# Worked Problems in Nanobody Design: Substitutions Against a Gfa-like Protein

## The starting design and how it sits

The target is a Gfa-like protein from Gammaproteobacteria, possibly one domain of a longer chain. The binder is a nanobody, a single antibody domain that reaches its target mainly through three loops, CDR1 to CDR3. Both chains are numbered sequentially, so binder numbers follow no antibody scheme.

Target sequence: MPTTIKGRCLCGSVEFELEDRFENFYFCYCEQCRKVTGSSHASNAITDKHNLTWLKGDDLVVRFDHPEGSFSKVFCSRCGSGLPHESQNGTDLVVPVGSLDSAPSLSPTAQIFSAEKTKWFNEGISAPEYKGFKTIK

Starting binder sequence: DVQLVESGGGVVQPGGSLRLSCVASGYTFSEYPMGWYRQAPGKEREKVAHINLAGSTFYADSAKGRFTISRDESKNTVYLQMNSLRPEDTAAYYCRAGGGGYGDDYWGQGTLVTVSS

This is the structural model for those sequences.
Amino acid sequence: MPTTIKGRCLCGSVEFELEDRFENFYFCYCEQCRKVTGSSHASNAITDKHNLTWLKGDDLVVRFDHPEGSFSKVFCSRCGSGLPHESQNGTDLVVPVGSLDSAPSLSPTAQIFSAEKTKWFNEGISAPEYKGFKTIK
Amino acid sequence: DVQLVESGGGVVQPGGSLRLSCVASGYTFSEYPMGWYRQAPGKEREKVAHINLAGSTFYADSAKGRFTISRDESKNTVYLQMNSLRPEDTAAYYCRAGGGGYGDDYWGQGTLVTVSS
């Protein structure tokens, strides 16, 4: 039986759970994904539309559908954190993996829209790593 | 533009086997995960099998151990091998190319599978 994974928004007002049975896991570099995350990419895992249970705060969940009909975002109205959404075609649940409290068992399966990847992403992954902002002498 | 054409459906007795084929055209085949869905009269379309871009396969509980999805990129074709067929497998079977809200989803017109004595 699949493991249950819990998730939440940053402020904790919205909580949900789902089963760890993802079939796709993408890093998406498209402009829309960069705009909605404020990041180099979105990290989304895909499961079926029925694999979502809201535990708390579903009345605070807001949905945005891009007027051109190809993009959706769901988020907490209090803190703006991305949350799972049903795809516009009604068959899939798209889960921002950063909203999960534990990692899905599925590893990233593809990088999509990679031609739209920013130069600073590649520069960033090559930058020196630090454990925090502490200076090590 | 991707077009999908299913074939291989038919009438078969319980316990029998069928192999469905889905031929893709439009040369974007390798950039989409592929799946098989089915819809019986009066019911919602349900996922039966899925193969992701990494080649991993996933099955509905009703299909596990009996059905096998595979793809042949050289022929732009995805297959569903259906063994140990049961009357409840009777449905129209549809091929899907798509990745969960990213880009367009493409569906075939369907192929009918009837399992009866």

Every structure and outcome here is computed, not measured, so read each statement about binding as a model's forecast.

In the starting model, CDR2 lies along target residue Glu23. Binder His50 and Phe58 pack on it, Asn52 hydrogen-bonds to its backbone, and framework residue Lys47 forms a salt bridge with it. His50 also hydrogen-bonds to target Asn24. Nearby, binder Asn52 and Ala54 pack on target Thr109, and Leu53 on Ala110.

CDR3 covers the rest. Binder Tyr102 reaches a pocket lined by target Tyr26, Cys28, Cys33, Asn44 and Ile112, with a hydrogen bond to Asn44. Binder Arg96 pairs with target Asp92 and hydrogen-bonds to Thr91. Binder Asp105 hydrogen-bonds to target Asn89, although its negative charge sits close to that of Asp92.

Each round alters the baseline, the best design so far. A substitution is carried forward only if it beats the baseline.

## Y102R

Problem: Tyr102 is in CDR3. What happens when this aromatic residue becomes a long, positively charged arginine?

Solution: The score is about level, so the baseline stays. Tyr102 loses its whole set of pocket contacts, including the hydrogen bond to target Asn44, and Arg102 packs on Phe113 instead. Binder Arg96 also comes to pack on target Thr91. The new contacts may offset the lost ones, though the model does not show why the balance is so even.

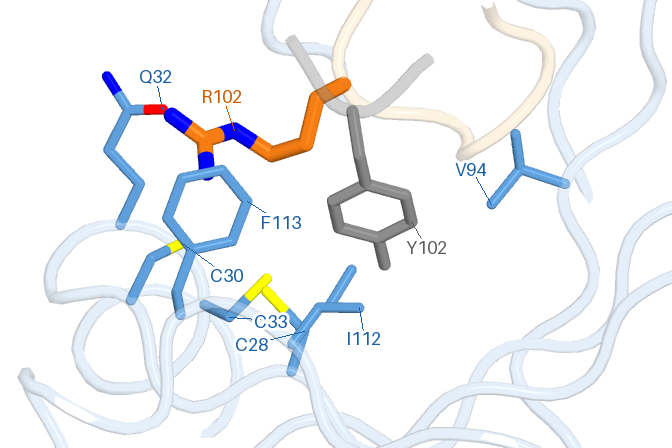
Close-up of Y102R, with the old side chain in gray, the new one in orange, and target residues including Cys28, Cys33, Ile112 and Phe113 in blue. Here and below, any dashes link polar atoms that lie close in one sampled model; the text counts only contacts that most of the models share.

## L53F

Problem: Leu53 sits in CDR2. Does a larger, aromatic side chain serve better here?

Solution: L53F is far inferior by the score, and the baseline is unchanged. Leu53 packs on target Ala110; with Phe53 the model settles on no trustworthy placement, so its contacts cannot be read. The extra bulk may not fit, but that is only an inference.

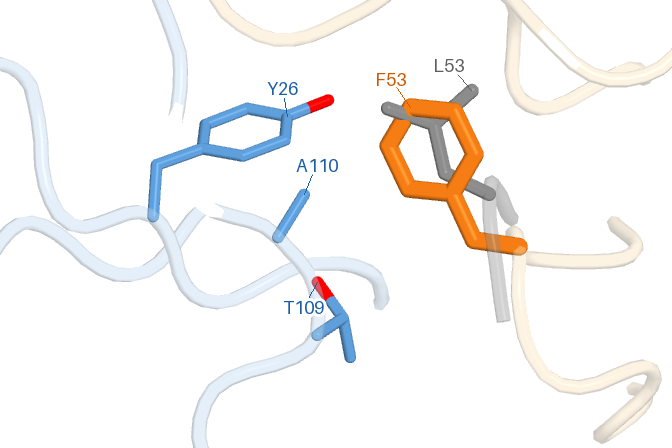
Close-up of L53F, with target residues Tyr26, Thr109 and Ala110.

## S56Q

Problem: Ser56, also in CDR2, is small and polar. What does a longer polar side chain do in its place?

Solution: S56Q scores above the baseline and becomes the new one. Ser56 has no lasting contact with the target, whereas Gln56 lightly meets target Leu106 and Thr109. The longer side chain probably helps by reaching the surface, but such faint contacts explain the gain only in part.

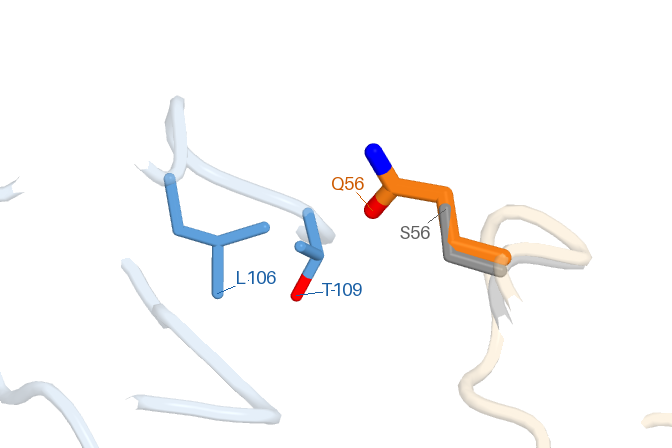
Close-up of S56Q, with target residues Leu106 and Thr109.

## F58Y

Problem: The baseline now carries Gln56. At the CDR2 residue Phe58, what does adding a hydroxyl group to the ring do?

Solution: Computed binding goes down, and Phe58 is kept. Both side chains pack on target Glu23. Elsewhere, the backbone of binder Gly99 gains a hydrogen bond to target Asn24, while Tyr102 trades packing on Tyr26 for packing on Cys33. The added polar group may be poorly accommodated at position 58, since the main contact there survives.

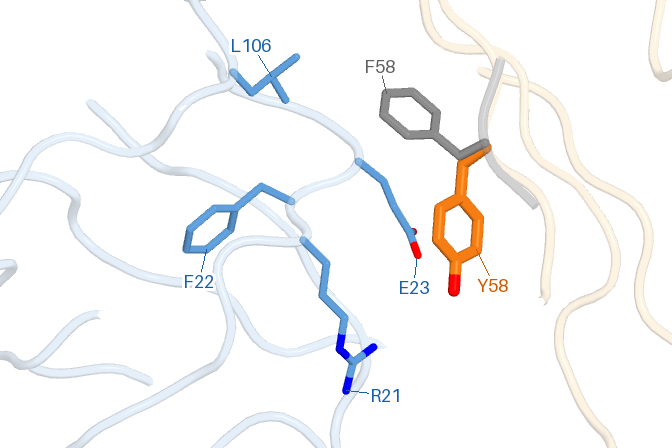
Close-up of F58Y, with target residues Arg21, Phe22, Glu23 and Leu106.

## R96N

Problem: Arg96 opens the CDR3 region with a positive charge. What if it becomes a shorter, neutral asparagine?

Solution: The modelled interface neither improves nor deteriorates noticeably, and the baseline stands. Arg96 forms a salt bridge with target Asp92, and Asn96 keeps no lasting contact. The salt bridge therefore seems to add little to the score, perhaps because such a polar contact is costly to strip of water.

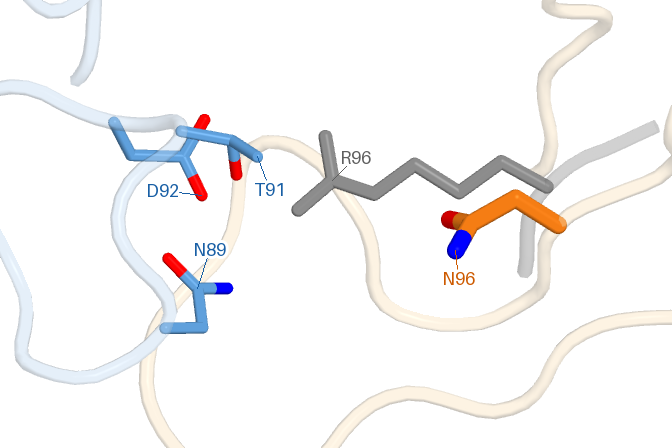
Close-up of R96N, with target residues Asn89, Thr91 and Asp92.

## N52L

Problem: Asn52 lies in CDR2. Can a greasy leucine of similar size replace its polar side chain?

Solution: Predicted affinity decreases sharply, so Asn52 remains. Its side chain hydrogen-bonds to the backbone of target Glu23 and packs on Thr109. Leu52 yields no dependable pose. Leucine's side chain cannot form that hydrogen bond, which is a likely part of the loss.

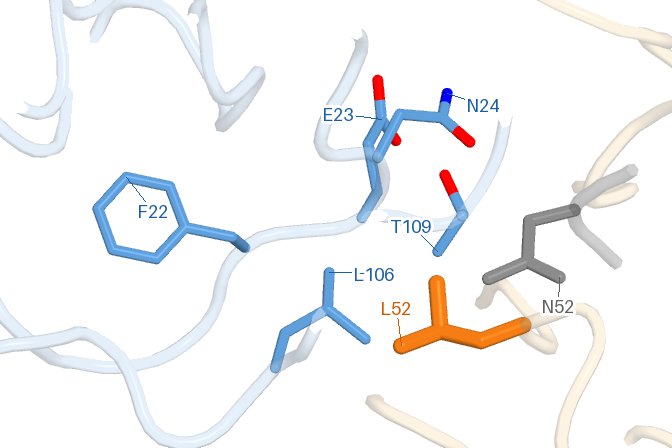
Close-up of N52L, with target residues Phe22, Glu23, Asn24, Leu106 and Thr109.

## R96T

Problem: Position 96 again, this time with a small, neutral threonine. Does the outcome shift?

Solution: R96T is about equal to the baseline, which does not change. The salt bridge to target Asp92 disappears and Thr96 makes no lasting contact. As with asparagine, losing the charge appears to cost little in the model.

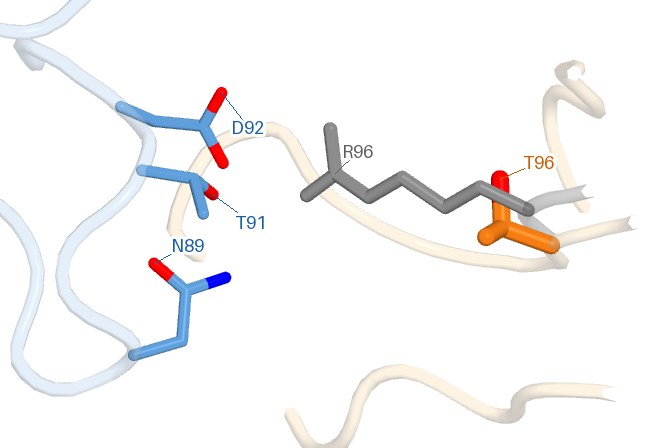
Close-up of R96T, with target residues Asn89, Thr91 and Asp92.

## D105Q

Problem: Asp105, late in CDR3, is negatively charged. What if glutamine removes the charge but keeps a polar side chain?

Solution: Computed binding holds roughly steady, and Asp105 stays in the baseline. Asp105 hydrogen-bonds to target Asn89; Gln105 packs on the same residue without that bond. Relief from the nearby negative charge of target Asp92 may offset the lost bond.

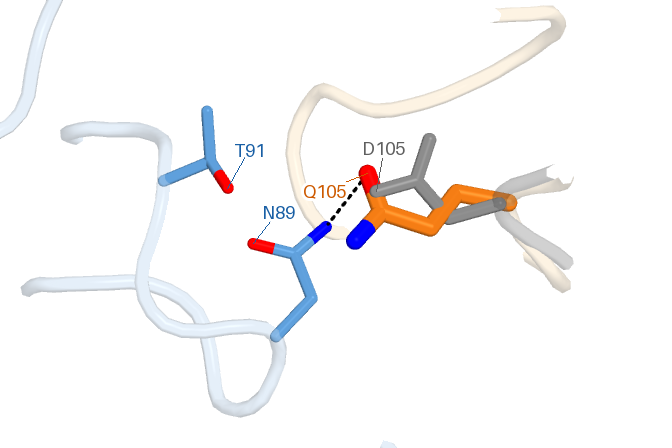
Close-up of D105Q, with target residues Asn89 and Thr91.

## G100T

Problem: Gly100 sits mid-CDR3 and has no side chain. Does a small, branched, polar one find a use?

Solution: No clear difference appears, so the baseline carries on. Gly100 grazes target Ile46, Asp92 and Val94, while Thr100 grazes Tyr26 and Ile46. The backbone of neighboring Gly99 gains a hydrogen bond to target Asn24. Contacts this light at position 100 probably carry little weight.

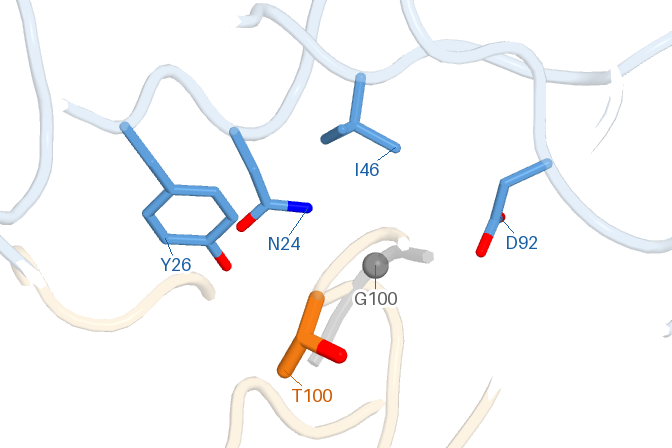
Close-up of G100T, with target residues Asn24, Tyr26, Ile46 and Asp92.

## D105Y

Problem: Back at Asp105, what does a large aromatic residue with a hydroxyl group do?

Solution: D105Y is inferior by the score, and Asp105 is retained. Tyr105 packs on target Asn89 and hydrogen-bonds to Asp92, replacing the aspartate's hydrogen bond to Asn89. On paper that looks like a fair exchange, so the contacts do not explain the drop. Tyrosine's size is a possible cause, as the smaller glutamine holds level.

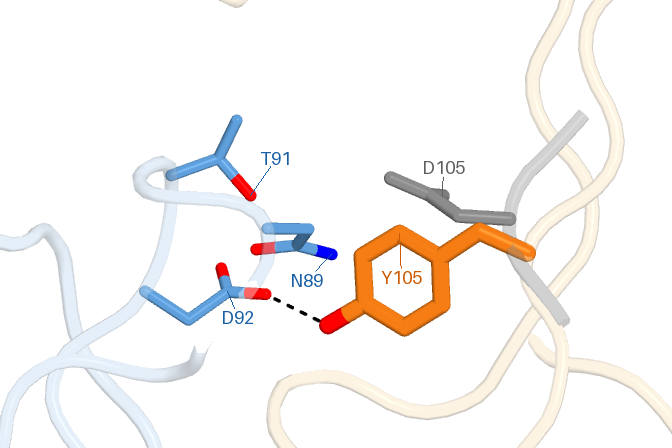
Close-up of D105Y, with target residues Asn89, Thr91 and Asp92.

## G100A

Problem: If Gly100 gains only a methyl group, does the interface notice?

Solution: The score barely moves, and the baseline stays. Gly100's light touches on target Ile46, Asp92 and Val94 give way to Ala100 packing on Tyr26. A methyl group offers little surface, which may be why the new contact brings no visible gain.

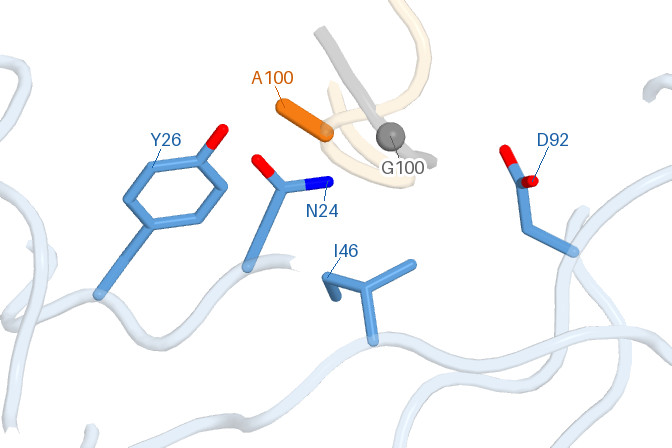
Close-up of G100A, with target residues Asn24, Tyr26, Ile46 and Asp92.

## R96K

Problem: Lysine keeps the positive charge of Arg96 on a different side chain. Is that enough to matter?

Solution: R96K comes out level with the baseline, which is kept. Despite its charge, Lys96 holds no lasting contact with target Asp92, so the salt bridge is lost here too. Asparagine, threonine and lysine all suggest that position 96 is tolerant in the model.

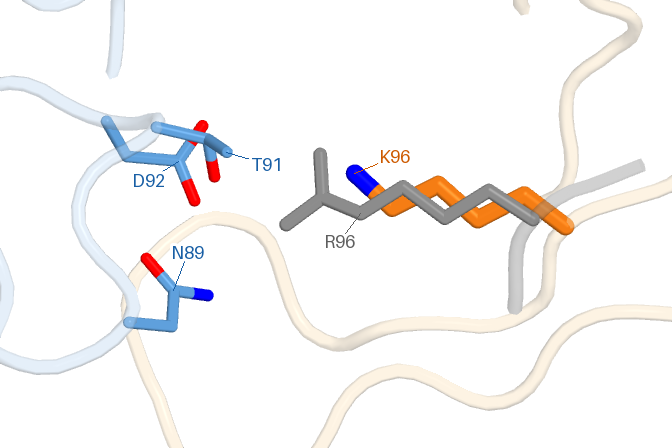
Close-up of R96K, with target residues Asn89, Thr91 and Asp92.

## N52Y

Problem: Asn52 is tested again, now with tyrosine, which is much larger but can still hydrogen-bond. Does that rescue the position?

Solution: N52Y scores far below the baseline, and Asn52 stays. The model again finds no reliable pose, so nothing shows what replaces the hydrogen bond to the Glu23 backbone or the packing on Thr109. Tyrosine's bulk is a plausible obstacle; like leucine, it lacks asparagine's compact amide.

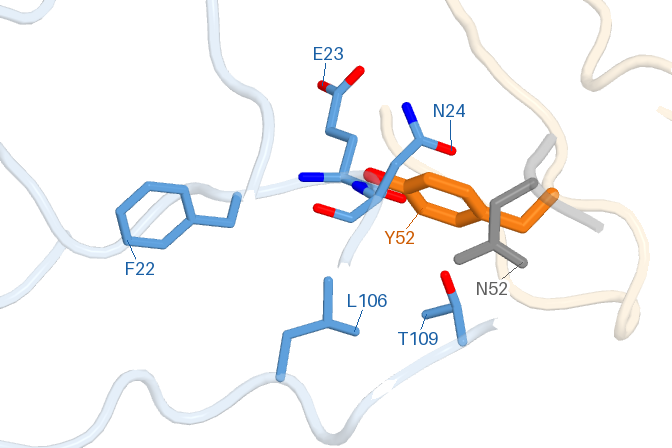
Close-up of N52Y, the variant laid onto the earlier design's pose, with target residues Phe22, Glu23, Asn24, Leu106 and Thr109.

## G99Y

Problem: Gly99 neighbors Gly100 in CDR3. What does a full aromatic side chain do here?

Solution: The modelled interface improves, and G99Y joins S56Q in the baseline. Gly99 only grazes target Tyr26. Tyr99 packs on Tyr26 and Ile112, and its backbone hydrogen-bonds to Tyr26. Framework residue Tyr37 also comes to pack on target Thr91. An aromatic ring suits an aromatic and aliphatic surface, which probably accounts for some of the gain.

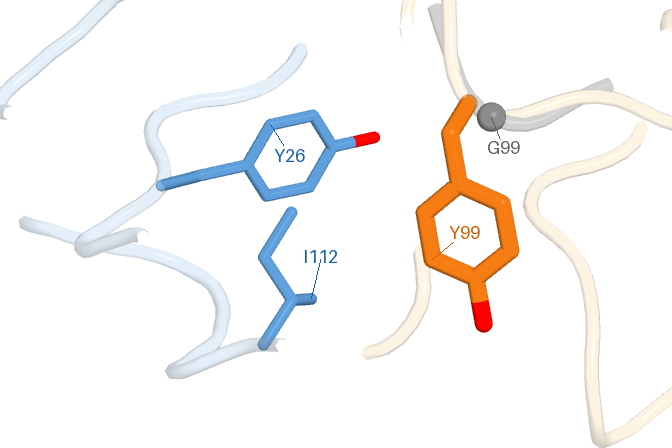
Close-up of G99Y, with target residues Tyr26 and Ile112.

## Y102Q and D105G

Problem: Two CDR3 residues change together: Tyr102 to glutamine and Asp105 to glycine. Can the loop do without both side chains?

Solution: Predicted affinity decreases, and neither substitution is kept. Gln102 packs on target Cys28 and Phe113, losing Tyr102's contacts with Tyr26 and Ile112 and its hydrogen bond to Asn44. Gly105 has no lasting contact, although neighboring Asp104 picks up a hydrogen bond to Asn89. Lys47 gains a salt bridge with Asp92, and the backbone of Gly100 a hydrogen bond to Tyr26. In exchange, Tyr99 loses its backbone hydrogen bond, and Asn52 and Leu53 lose their packing on Thr109 and Ala110. The lost aromatic surface may contribute, but the pair cannot be separated.

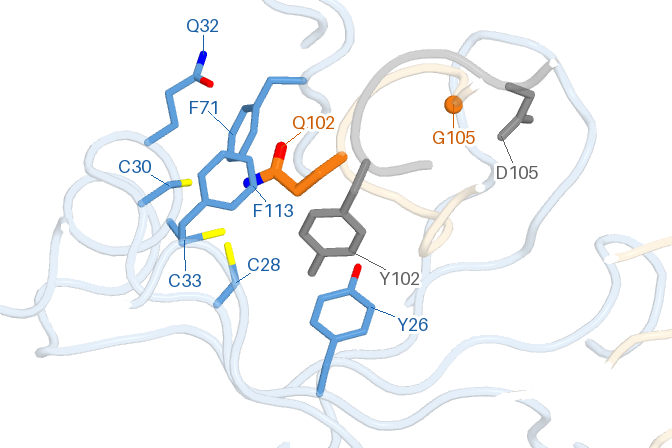
Close-up of Y102Q and D105G, with target residues including Tyr26, Cys28, Cys33 and Phe113.

## G55D and F58L

Problem: Two CDR2 substitutions arrive together: Gly55 becomes a charged aspartate, and Phe58 a smaller, nonpolar leucine. What is the joint effect?

Solution: The pair is superior by the score, and both enter the baseline. Neither Gly55 nor Asp55 has a lasting contact with the target. Leu58 keeps the packing on target Glu23 and adds Arg21. Binder Pro33 now packs on Asn24 and Tyr102 on Ile46, while His50 loses its hydrogen bond to Asn24 and Leu53 its packing on Ala110. Leucine's compact, nonpolar shape may suit the site, but no round tests either substitution alone, so the credit stays shared.

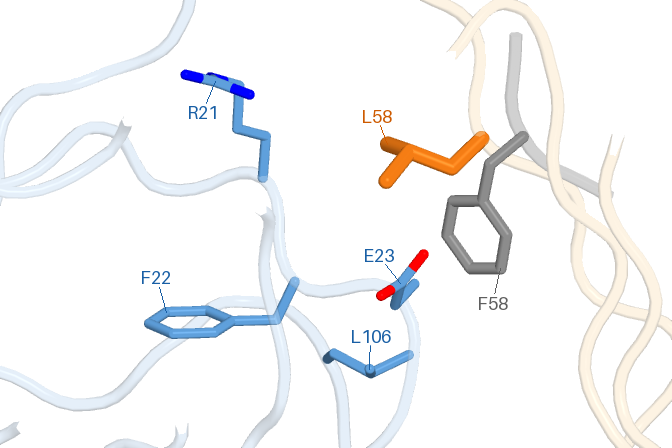
Close-up of F58L, with target residues Arg21, Phe22, Glu23 and Leu106.

## G101K

Problem: Gly101 is in CDR3, just before Tyr102. What happens when it gains a long, positively charged side chain?

Solution: G101K is far inferior by the score, and Gly101 stays. The glycine's backbone hydrogen-bonds to target Asp92. Lys101's backbone bonds to Ser70 instead, while its side chain hydrogen-bonds to His85 and packs on Val94. Tyr99 loses its backbone bond to Tyr26, and Tyr102 its packing on Ile46, though His50 regains its bond to Asn24. The long side chain probably forces the loop to shift, at a cost the new contacts do not repay.

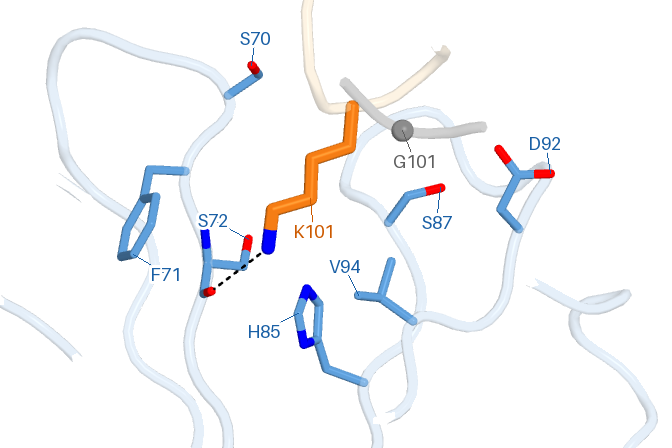
Close-up of G101K, with target residues including Ser70, His85, Asp92 and Val94.

## L58W

Problem: Leu58 is now in the baseline. Would tryptophan, the largest aromatic residue, cover more of the target?

Solution: Computed binding goes down steeply, and Leu58 remains. Trp58 still packs on target Glu23 but loses Arg21; the regained hydrogen bond from His50 to Asn24 does not compensate. Tryptophan is probably too bulky for this position.

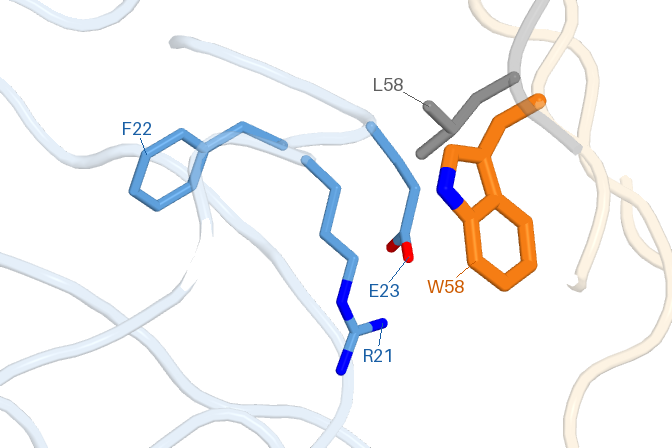
Close-up of L58W, with target residues Arg21, Phe22 and Glu23.

## The final design

The best design is the baseline carrying S56Q, G99Y, G55D and F58L. It scores far above the starting design, and its interface is modelled with confidence, though whether it binds in reality remains unknown.

Final binder sequence: DVQLVESGGGVVQPGGSLRLSCVASGYTFSEYPMGWYRQAPGKEREKVAHINLADQTLYADSAKGRFTISRDESKNTVYLQMNSLRPEDTAAYYCRAGYGGYGDDYWGQGTLVTVSS

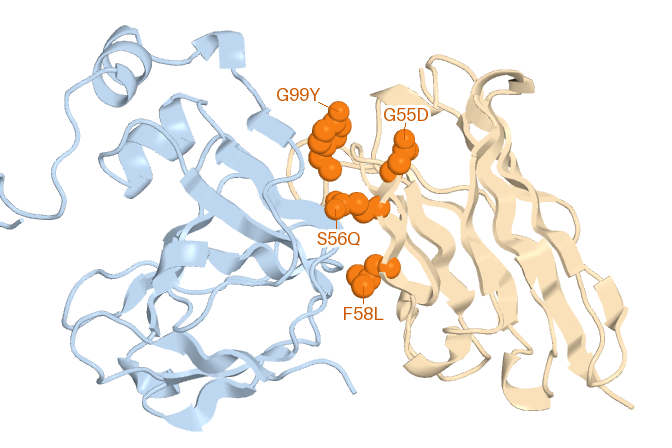
The whole final complex, with the target in pale blue, the binder in pale orange, and the side chains that differ from the start as orange spheres.

## What this target wants from a binder

Around target Glu23, the predictions favor a compact CDR2. Position 52 wants asparagine, whose side chain hydrogen-bonds to the Glu23 backbone; leucine and tyrosine both fail badly. Position 58 appears to want a nonpolar side chain of modest size: tyrosine and tryptophan lose ground, while leucine gains, though only alongside G55D. Position 53 does not welcome phenylalanine. At position 56, a longer polar side chain is favored. Lys47 keeps its salt bridge with Glu23 in the final model, but no round tests it.

Around target Tyr26 and Ile112, the predictions favor an aromatic residue at position 99. Tyr102 makes many contacts, yet arginine matched it in an early baseline, and its later replacement by glutamine came with a second change, so its importance stays uncertain. Position 101 is best left as glycine, at least in preference to lysine.

Near target Asp92, position 96 is permissive, and a salt bridge there earns little. Position 105 accepts aspartate or glutamine but not tyrosine. Position 100 tolerates small side chains without rewarding them.

Above all, the predictions advise against adding bulk where the fit is already close, and against judging a substitution by its number of contacts alone.